Target, a DUF995 domain-containing protein from Paracoccaceae: MRISFLAFLLTAATLAAAEETPVSTETFRAYAEGWTLYFEEDGEPFGAEAFRRDGTVTWKPEGGPCIDGVWGGDETGRICFLYPEAMACWRITRDGDGKIARMEDGSLEIRIVGRDRRPLVCGDEPAI

Starting binder, a nanobody, numbered sequentially rather than by an antibody scheme: EVQLVESGGGLVQTGGSLRLSCTASGSISSFNVIGWYRQVPGTQYELVAGITNAGAIYYEDSVKGRFTISRDNAKNTLYLQMNSLKPEDTGMYYCAGVGPGDPPNSWGQGTQVTVSS

Modelled complex:
């Protein structure tokens, strides 16, 4: 029995990516300033970043120490960070209720999974 | 492609001053973030001071109150004024930034700062 089933193939094609929309620098700044943002990579905790109104940031990788830096964005939605040991640029897209950050060199994709007003706790190493 | 060239390094006594300059071949104002890194050979690079295109400024705690970062967009030049220098400030100083280029990262060749006791 042939499965008549162009609809089969069309259904699979329509499950390709949900439409992502770019997040501008100004929209990201309004979202992030004064907040701590929480990140996951492939559903696993990746880290948290505190954004301050003066353009300074603190990054705490999951299980690691806090790292201070600065960030700036441009009119194209490009979001760049300077840290003691790294420089990187990212692009942010909205994916439904979530946001995806992709490093411009293609090496990393992480998801912004939430935010709150809590300060980062630095020096919080796994002990014991 | 924006090229960065540092100058102003040298040998100075403890308590002395130096002013580093970083000249860009294009528009320095196009960098989203730009700053000064330093390295003692065999160690990691460390951000000493950074400035964003919106004028936000970062200083490493060990240089606050002694170093001043500034930018002159008309001259396409980034500056680091280093006062009250200590032997611990000895290292290779790099101007580095990220902006709209491809690749987005730009690094200078570095300028040596040596602070003698």
């Amino acid at each position: 029995m042939r499965i008549s089933f162009l609809a089969f193939l069309l259904t699979a094609a329509t499950l390709a990516a949900a439409e992502e929309t770019p997040v501008s620098t100004e929209t990201f700044r309004a979202y992030a300033e004064g907040w701590t943002l929480y990140f996951e990579e492939d559903g696993e905790p990746f880290g948290a970043e505190a954004f301050r109104r003066d353009g300074t940031v603190t990054w705490k990788p999951e299980g690691g120490p806090c790292i201070d830096g600065v960030w700036g964005g441009d009119e194209t939605g490009r979001i760049c960070f300077l840290y003691p040991e790294a420089m990187a640029c990212w692009r942010i897209t909205r994916d439904g209720d979530g946001k995806i950050a992709r490093m411009e060199d293609g090496s990393l994709e992480i998801r912004i999974v939430g935010r709150d007003r809590r300060p980062l706790v630095c020096g919080d190493e796994p002990a014991i | 492609e924006v090229q960065l060239v540092e100058s102003g390094g040298g040998l100075v006594q403890t308590g002395g001053s130096l002013r580093l300059s970083c000249t860009a071949s294009g528009s320095i104002s196009s960098f989203n973030v730009i700053g000064w890194y330093r390295q003692v050979p065999g160690t990691q690079y460390e951000l000493v001071a950074g400035i964003t295109n919106a004028g936000a400024i970062y200083y490493e705690d060990s240089v606050k109150g002694r170093f001043t970062i500034s930018r002159d967009n008309a001259k396409n030049t980034l500056y680091l004024q280093m006062n009250s220098l200590k032997p611990e400030d000895t290292g290779m100083y790099y101007c580095a930034g990220v902006g709209p280029g491809d690749p987005p990262n730009s690094w200078g060749q570095g300028t040596q700062v040596t602070v003698s006791s």

The site lay mainly on the target's strands, from Asp68 to Asp74 and from Arg78 to Cys89. It combined hydrophobic side chains, notably Val70, Trp71, Leu82 and Met87, with backbone available for hydrogen bonding. The nanobody met it with all three CDRs and several framework residues. Nothing was measured in a laboratory: every structure and outcome here was computed.

The first trial combined N32I in CDR1 with A54R in CDR2. The binder's Asn32 had rested on target Asp74 and Cys80 and hydrogen-bonded to the Arg78 backbone, while its Ala54 had no stable contact. The variant was predicted to bind much more tightly, and it became the baseline. Ile32 gave up the hydrogen bond but covered target Gly72, Gly73, Asp74, Arg78 and Cys80. Arg54 formed a salt bridge with target Glu33, despite lying against the like-charged Arg29. Broader packing and the new charge pair could each have contributed.

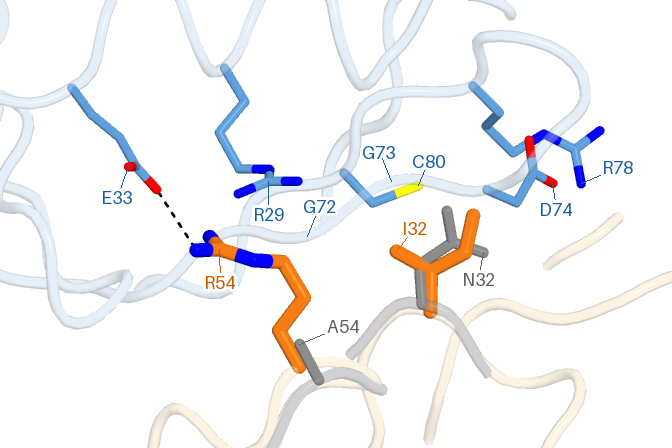
N32I and A54R near target Arg29, Glu33, Gly73 and Cys80, with old side chains gray, new ones orange and target residues blue. The close-ups each come from a single predicted structure, whose polar contacts are dashed; only those that persist from model to model count as bonds in the text.

The second trial paired V33M with A56W. The binder's Val33 had packed against target Cys80 and Leu82, and its Ala56 against Gly55 and Val70. In the prediction, this variant bound far worse. Met33 added target Trp71 and Phe81, and Trp56 shifted to Asp54 and Thr56, but the binder's Thr52 lost Trp71. The extra bulk may have unsettled CDR2 even while creating contacts.

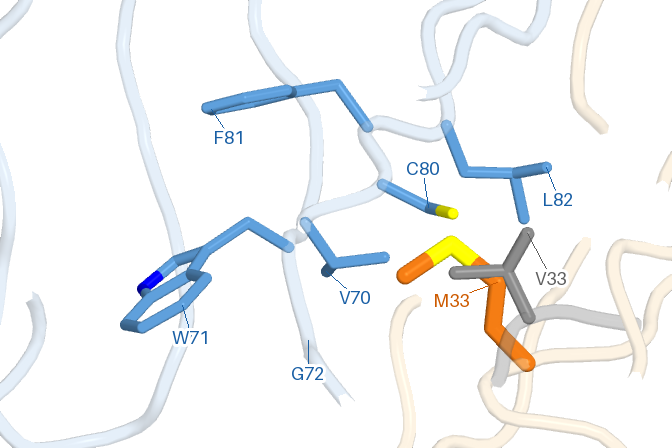
V33M among target Trp71, Cys80, Phe81 and Leu82.

The third trial made T52R and Y58Q in CDR2. The binder's Thr52 had lain on target Val70 and Trp71, and its Tyr58 on Asp68, Val70 and Pro84. The predicted call was a large reduction in binding. No reliable pose emerged, so new contacts could not be read. Long polar side chains may have been poor partners for this hydrophobic patch.

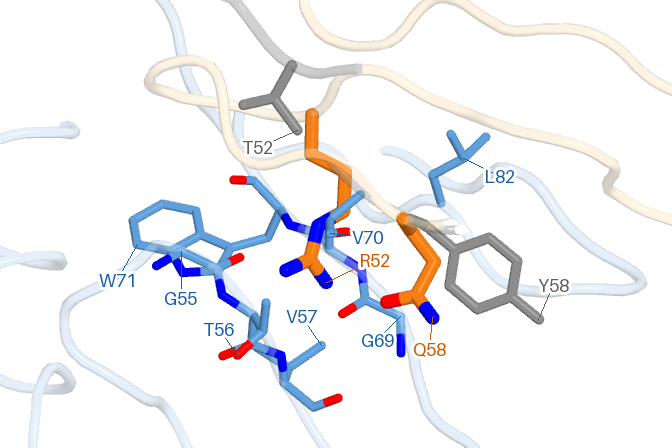
T52R and Y58Q laid onto the earlier pose, near target Val70 and Trp71.

The fourth trial introduced I32D, N53H and Y58N. The binder's Ile32 had covered the patch from target Gly72 to Cys80, Asn53 had hydrogen-bonded to the target's Gly73 backbone, and Tyr58 had touched its Asp68, Val70 and Pro84. The model made this a much poorer binder and could not place it with confidence. An aspartate beside target Asp74 could have been repelled, although all three substitutions disturbed existing contacts.

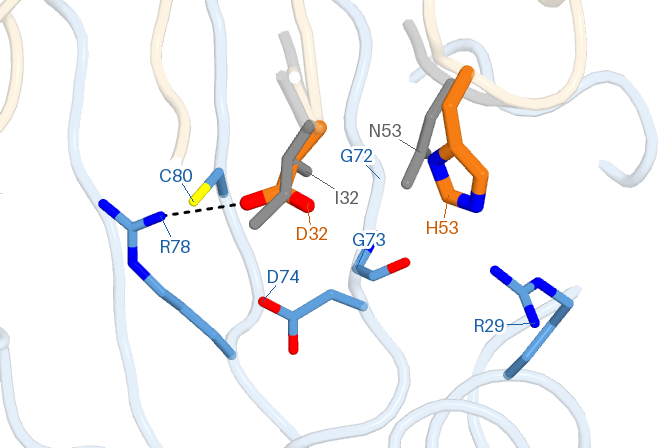
I32D and N53H near target Gly73, Asp74 and Arg78.

The fifth trial joined I32K to G97F. The binder's Ile32 had packed against target Arg78, Cys80 and their neighbours, whereas Gly97 in CDR3 only grazed target Met87. The variant fell far short of the baseline in predicted binding, and its pose was uncertain. Burying a lysine could have been costly, as could fitting a ring where there had been no side chain.

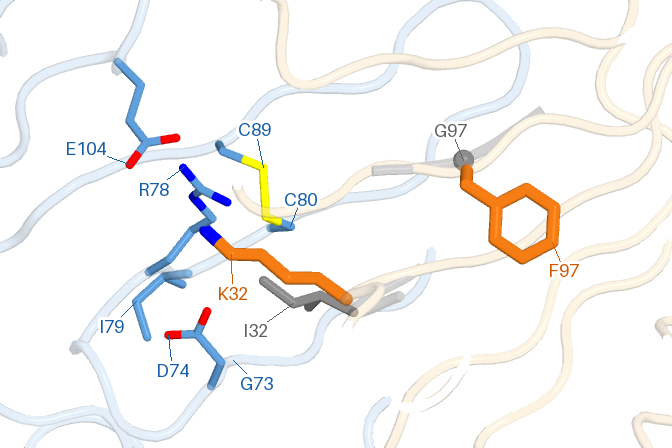
I32K and G97F laid onto the earlier pose, near target Asp74, Arg78, Cys80 and Cys89.

The sixth trial tested N53R with I57T. The binder's Asn53 had bonded to the target's Gly73 backbone, and its Ile57 had just brushed Val70. By the prediction, the variant may well have bound as tightly as the baseline, which was kept. Arg53 made a salt bridge with target Glu75, while Thr57 stayed peripheral. One polar interaction had apparently replaced another, with small packing shifts elsewhere.

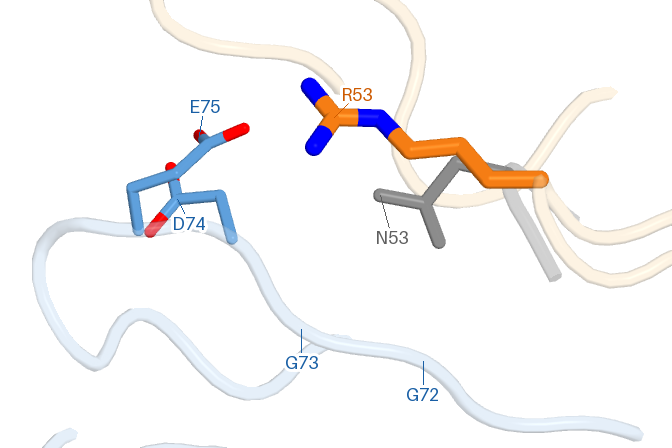
N53R beside target Gly73, Asp74 and Glu75.

The seventh trial trimmed CDR2 with R54G, A56G and I57V. The binder's Arg54 had paired with target Glu33, its Ala56 had sat on Gly55 and Val70, and its Ile57 had skimmed Val70. Modelled binding was plainly worse. Gly54 had no lasting contact, and Gly56 and Val57 touched the target only lightly. Losing the salt bridge and the alanine's packing was a plausible cause, and the glycines may also have loosened the loop.

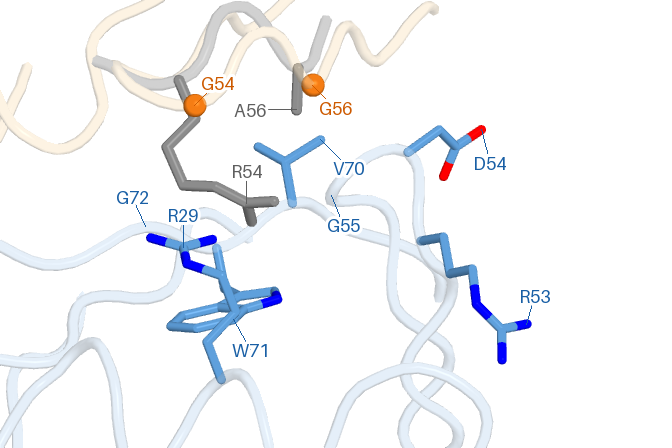
A56G and R54G near target Arg29, Gly55 and Val70.

The eighth trial combined N53F and G97P. The binder's Asn53 had supplied the hydrogen bond to target Gly73, and its Gly97 had lain at the edge of Met87. The computed verdict was a large loss of binding, with no dependable pose. Phenylalanine could offer neither asparagine's hydrogen bond nor arginine's salt bridge, and proline may have distorted the base of CDR3.

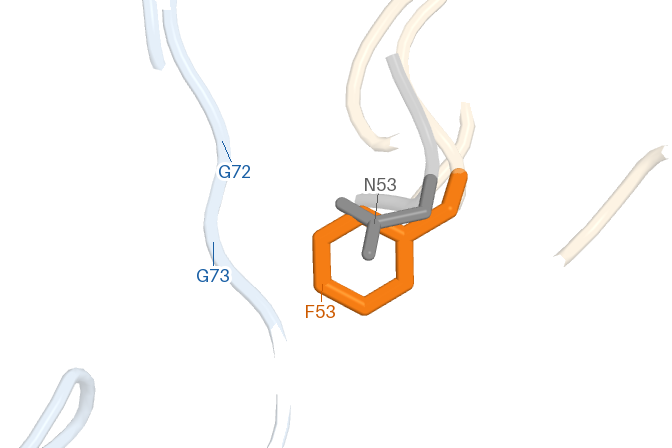
N53F laid onto the earlier pose, beside target Gly72 and Gly73.

The ninth trial made I32F, T52Y and Y58H. The binder's Ile32 had covered the target's Gly72 and Gly73 region, Thr52 had met its Val70 and Trp71, and Tyr58 had reached its Asp68, Val70 and Pro84. This was likely a far poorer binder, according to the model, which found no convincing placement. Rings at positions 32 and 52 may have been too large so close to the target's backbone.

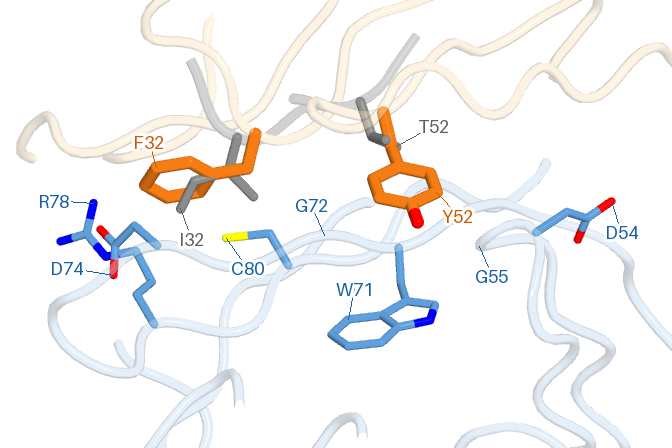
I32F and T52Y near target Trp71, Gly72, Arg78 and Cys80.

The tenth trial paired I34V with G50M. The binder's Ile34 and Gly50 had each made only glancing contact with target Leu82. The variant was predicted to underperform the baseline by a wide margin. Met50 now packed against Leu82, but the binder's Val33 and Tyr37 both lost that residue, Val33 also lost Cys80, and Val34 made no steady contact. The methionine may have wedged the surfaces apart.

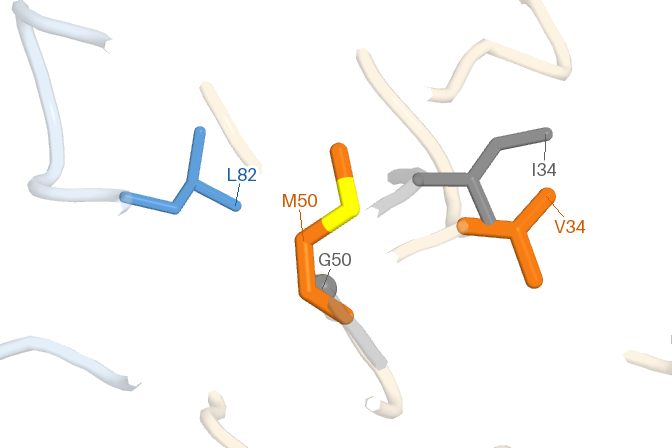
G50M and I34V beside target Leu82.

The eleventh trial introduced I32L, V33Y and T52I. The binder's Ile32 and Val33 had together covered target Gly72 to Asp74, Arg78, Cys80 and Leu82, with its Thr52 on Val70 and Trp71. Predicted binding was much weaker, and the pose was unresolved. All three replacements could pack hydrophobically, which suggested a problem of size or shape, though no single one could be blamed.

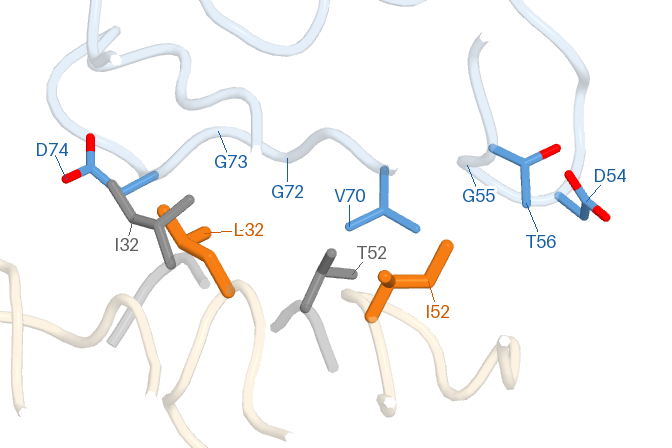
I32L and T52I near target Val70, Gly72, Gly73 and Asp74.

The twelfth trial tested T52S with D102S. The binder's Thr52 had packed against target Val70 and Trp71, while Asp102 in CDR3 had no consistent partner. This variant bound better in the model and became the baseline. Ser52 kept Val70 and hydrogen-bonded to the Trp71 backbone. The binder's Val33 regained target Trp71 and its Arg54 reached Gly72, although its Tyr58 left Val70. Removing a methyl group may have let CDR2 settle closer. Ser102 made no stable contact, but losing a negative charge near an acidic target could also have helped.

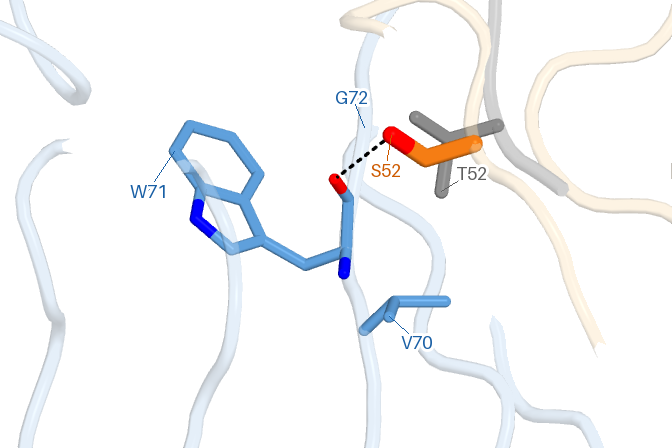
T52S beside target Val70, Trp71 and Gly72.

The thirteenth trial made S52I and Y58R. The binder's Ser52 had touched target Val70 and bonded to the Trp71 backbone, and its Tyr58 had rested on Asp68. The prediction called for sharply reduced binding. Ile52 packed against target Gly55 and Val70 without that hydrogen bond, and Arg58 lay on Thr56 and Val70. The binder's Arg54 lost its packing and its salt bridge with target Glu33, suggesting that CDR2 had been displaced.

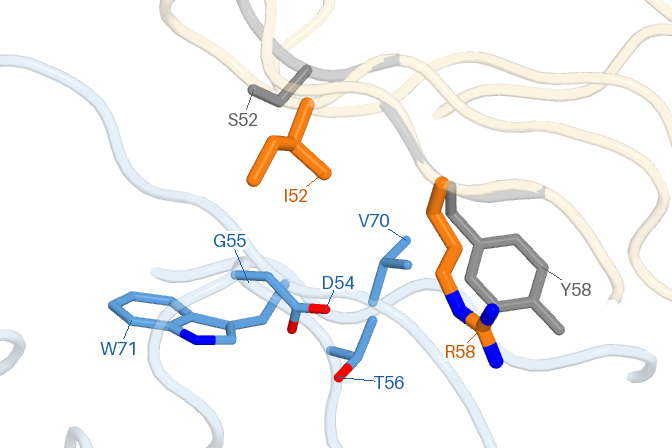
Y58R and S52I near target Gly55, Thr56, Val70 and Trp71, with the old binder laid onto the new pose.

The fourteenth trial placed I32W and V33F in CDR1. The binder's Ile32 had filled the patch around target Gly73, and its Val33 had touched Trp71, Cys80 and Leu82. The expected result was a much poorer binder, for which no trustworthy pose appeared. Two adjacent aromatic side chains probably exceeded the available room.

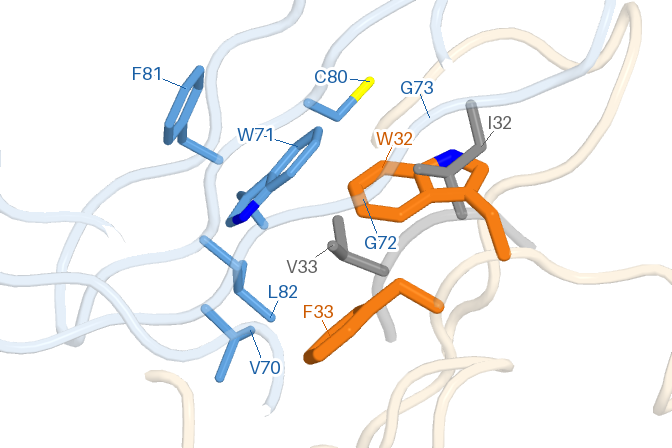
I32W and V33F near target Trp71, Gly73, Cys80 and Leu82.

The fifteenth trial altered CDR3 with V98F, P100S and N105P. The binder's Val98 had packed against target Cys80, Met87 and Cys89, its Pro100 had grazed Arg78, and its Asn105 had no steady partner. The variant outperformed the baseline in predicted binding and replaced it. Phe98 kept the valine's contacts and added target Ala88, Pro105 settled on Met87, and Ser100 remained marginal. The binder's Pro103 gained target Glu104, while its Tyr37 lost Leu82. Fuller coverage of the hydrophobic surface around Met87 was a likely reason, though no substitution was tested alone.

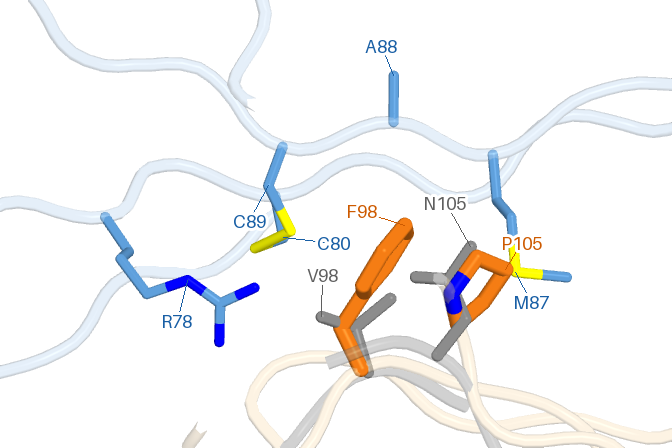
V98F and N105P near target Cys80, Met87, Ala88 and Cys89.

The sixteenth trial paired P103L with P105A. The binder's Pro103 had touched target Glu104 and Asp105, and its Pro105 had lain on Met87. Computed binding was about the same, so the baseline stood. Leu103 kept Glu104, Ala105 kept Met87, and the binder's Ser102 gained a backbone hydrogen bond to target Arg78. Neither proline ring appeared essential.

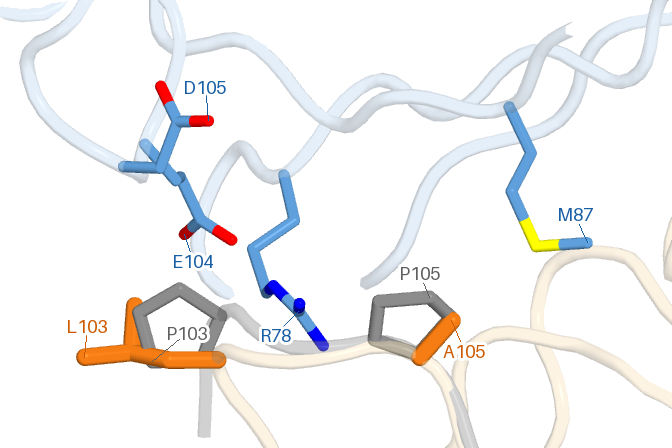
P103L and P105A near target Arg78, Met87, Glu104 and Asp105.

The best design was therefore that of the fifteenth trial, carrying N32I, T52S, A54R, V98F, P100S, D102S and N105P. It had a confidently modelled interface and was predicted to bind far better than the starting nanobody.

Final binder: EVQLVESGGGLVQTGGSLRLSCTASGSISSFIVIGWYRQVPGTQYELVAGISNRGAIYYEDSVKGRFTISRDNAKNTLYLQMNSLKPEDTGMYYCAGFGSGSPPPSWGQGTQVTVSS

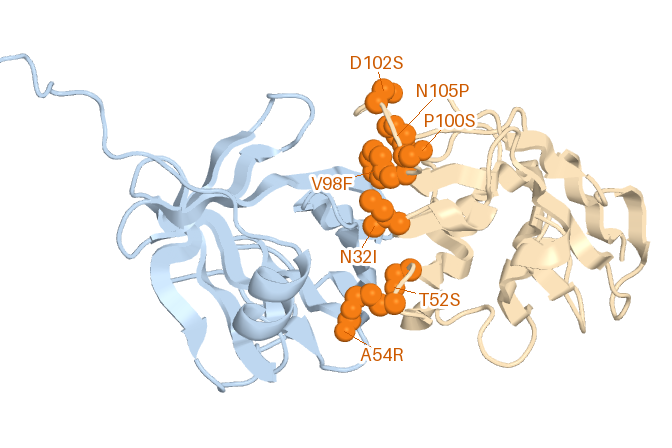
The final complex, with the target pale blue, the binder pale orange and side chains that differ from the start as orange spheres.

The predictions favored close hydrophobic packing with a few well-placed polar groups. In CDR1, that meant Ile32 and Val33 over target Trp71 to Asp74, Cys80 and Leu82. In CDR2, it meant a small hydroxyl at position 52 for the target's Trp71 backbone, a polar partner at 53, Arg54 within reach of target Glu33, and retention of Ala56 and Tyr58. In CDR3, Phe98 and a compact nonpolar residue at 105 suited the target's Met87 region. The binder's Tyr37, Leu47, Gly99 and Trp107, never varied, supplied further packing and hydrogen bonds to the target's backbone.

The predictions disfavored charge or aromatic bulk at binder position 32, larger side chains at 33 and 52, and replacement of Gly50 or Gly97. Because every trial combined substitutions, these preferences were inferences from patterns. Added contacts alone did not ensure better predicted binding, particularly when neighbouring residues lost theirs.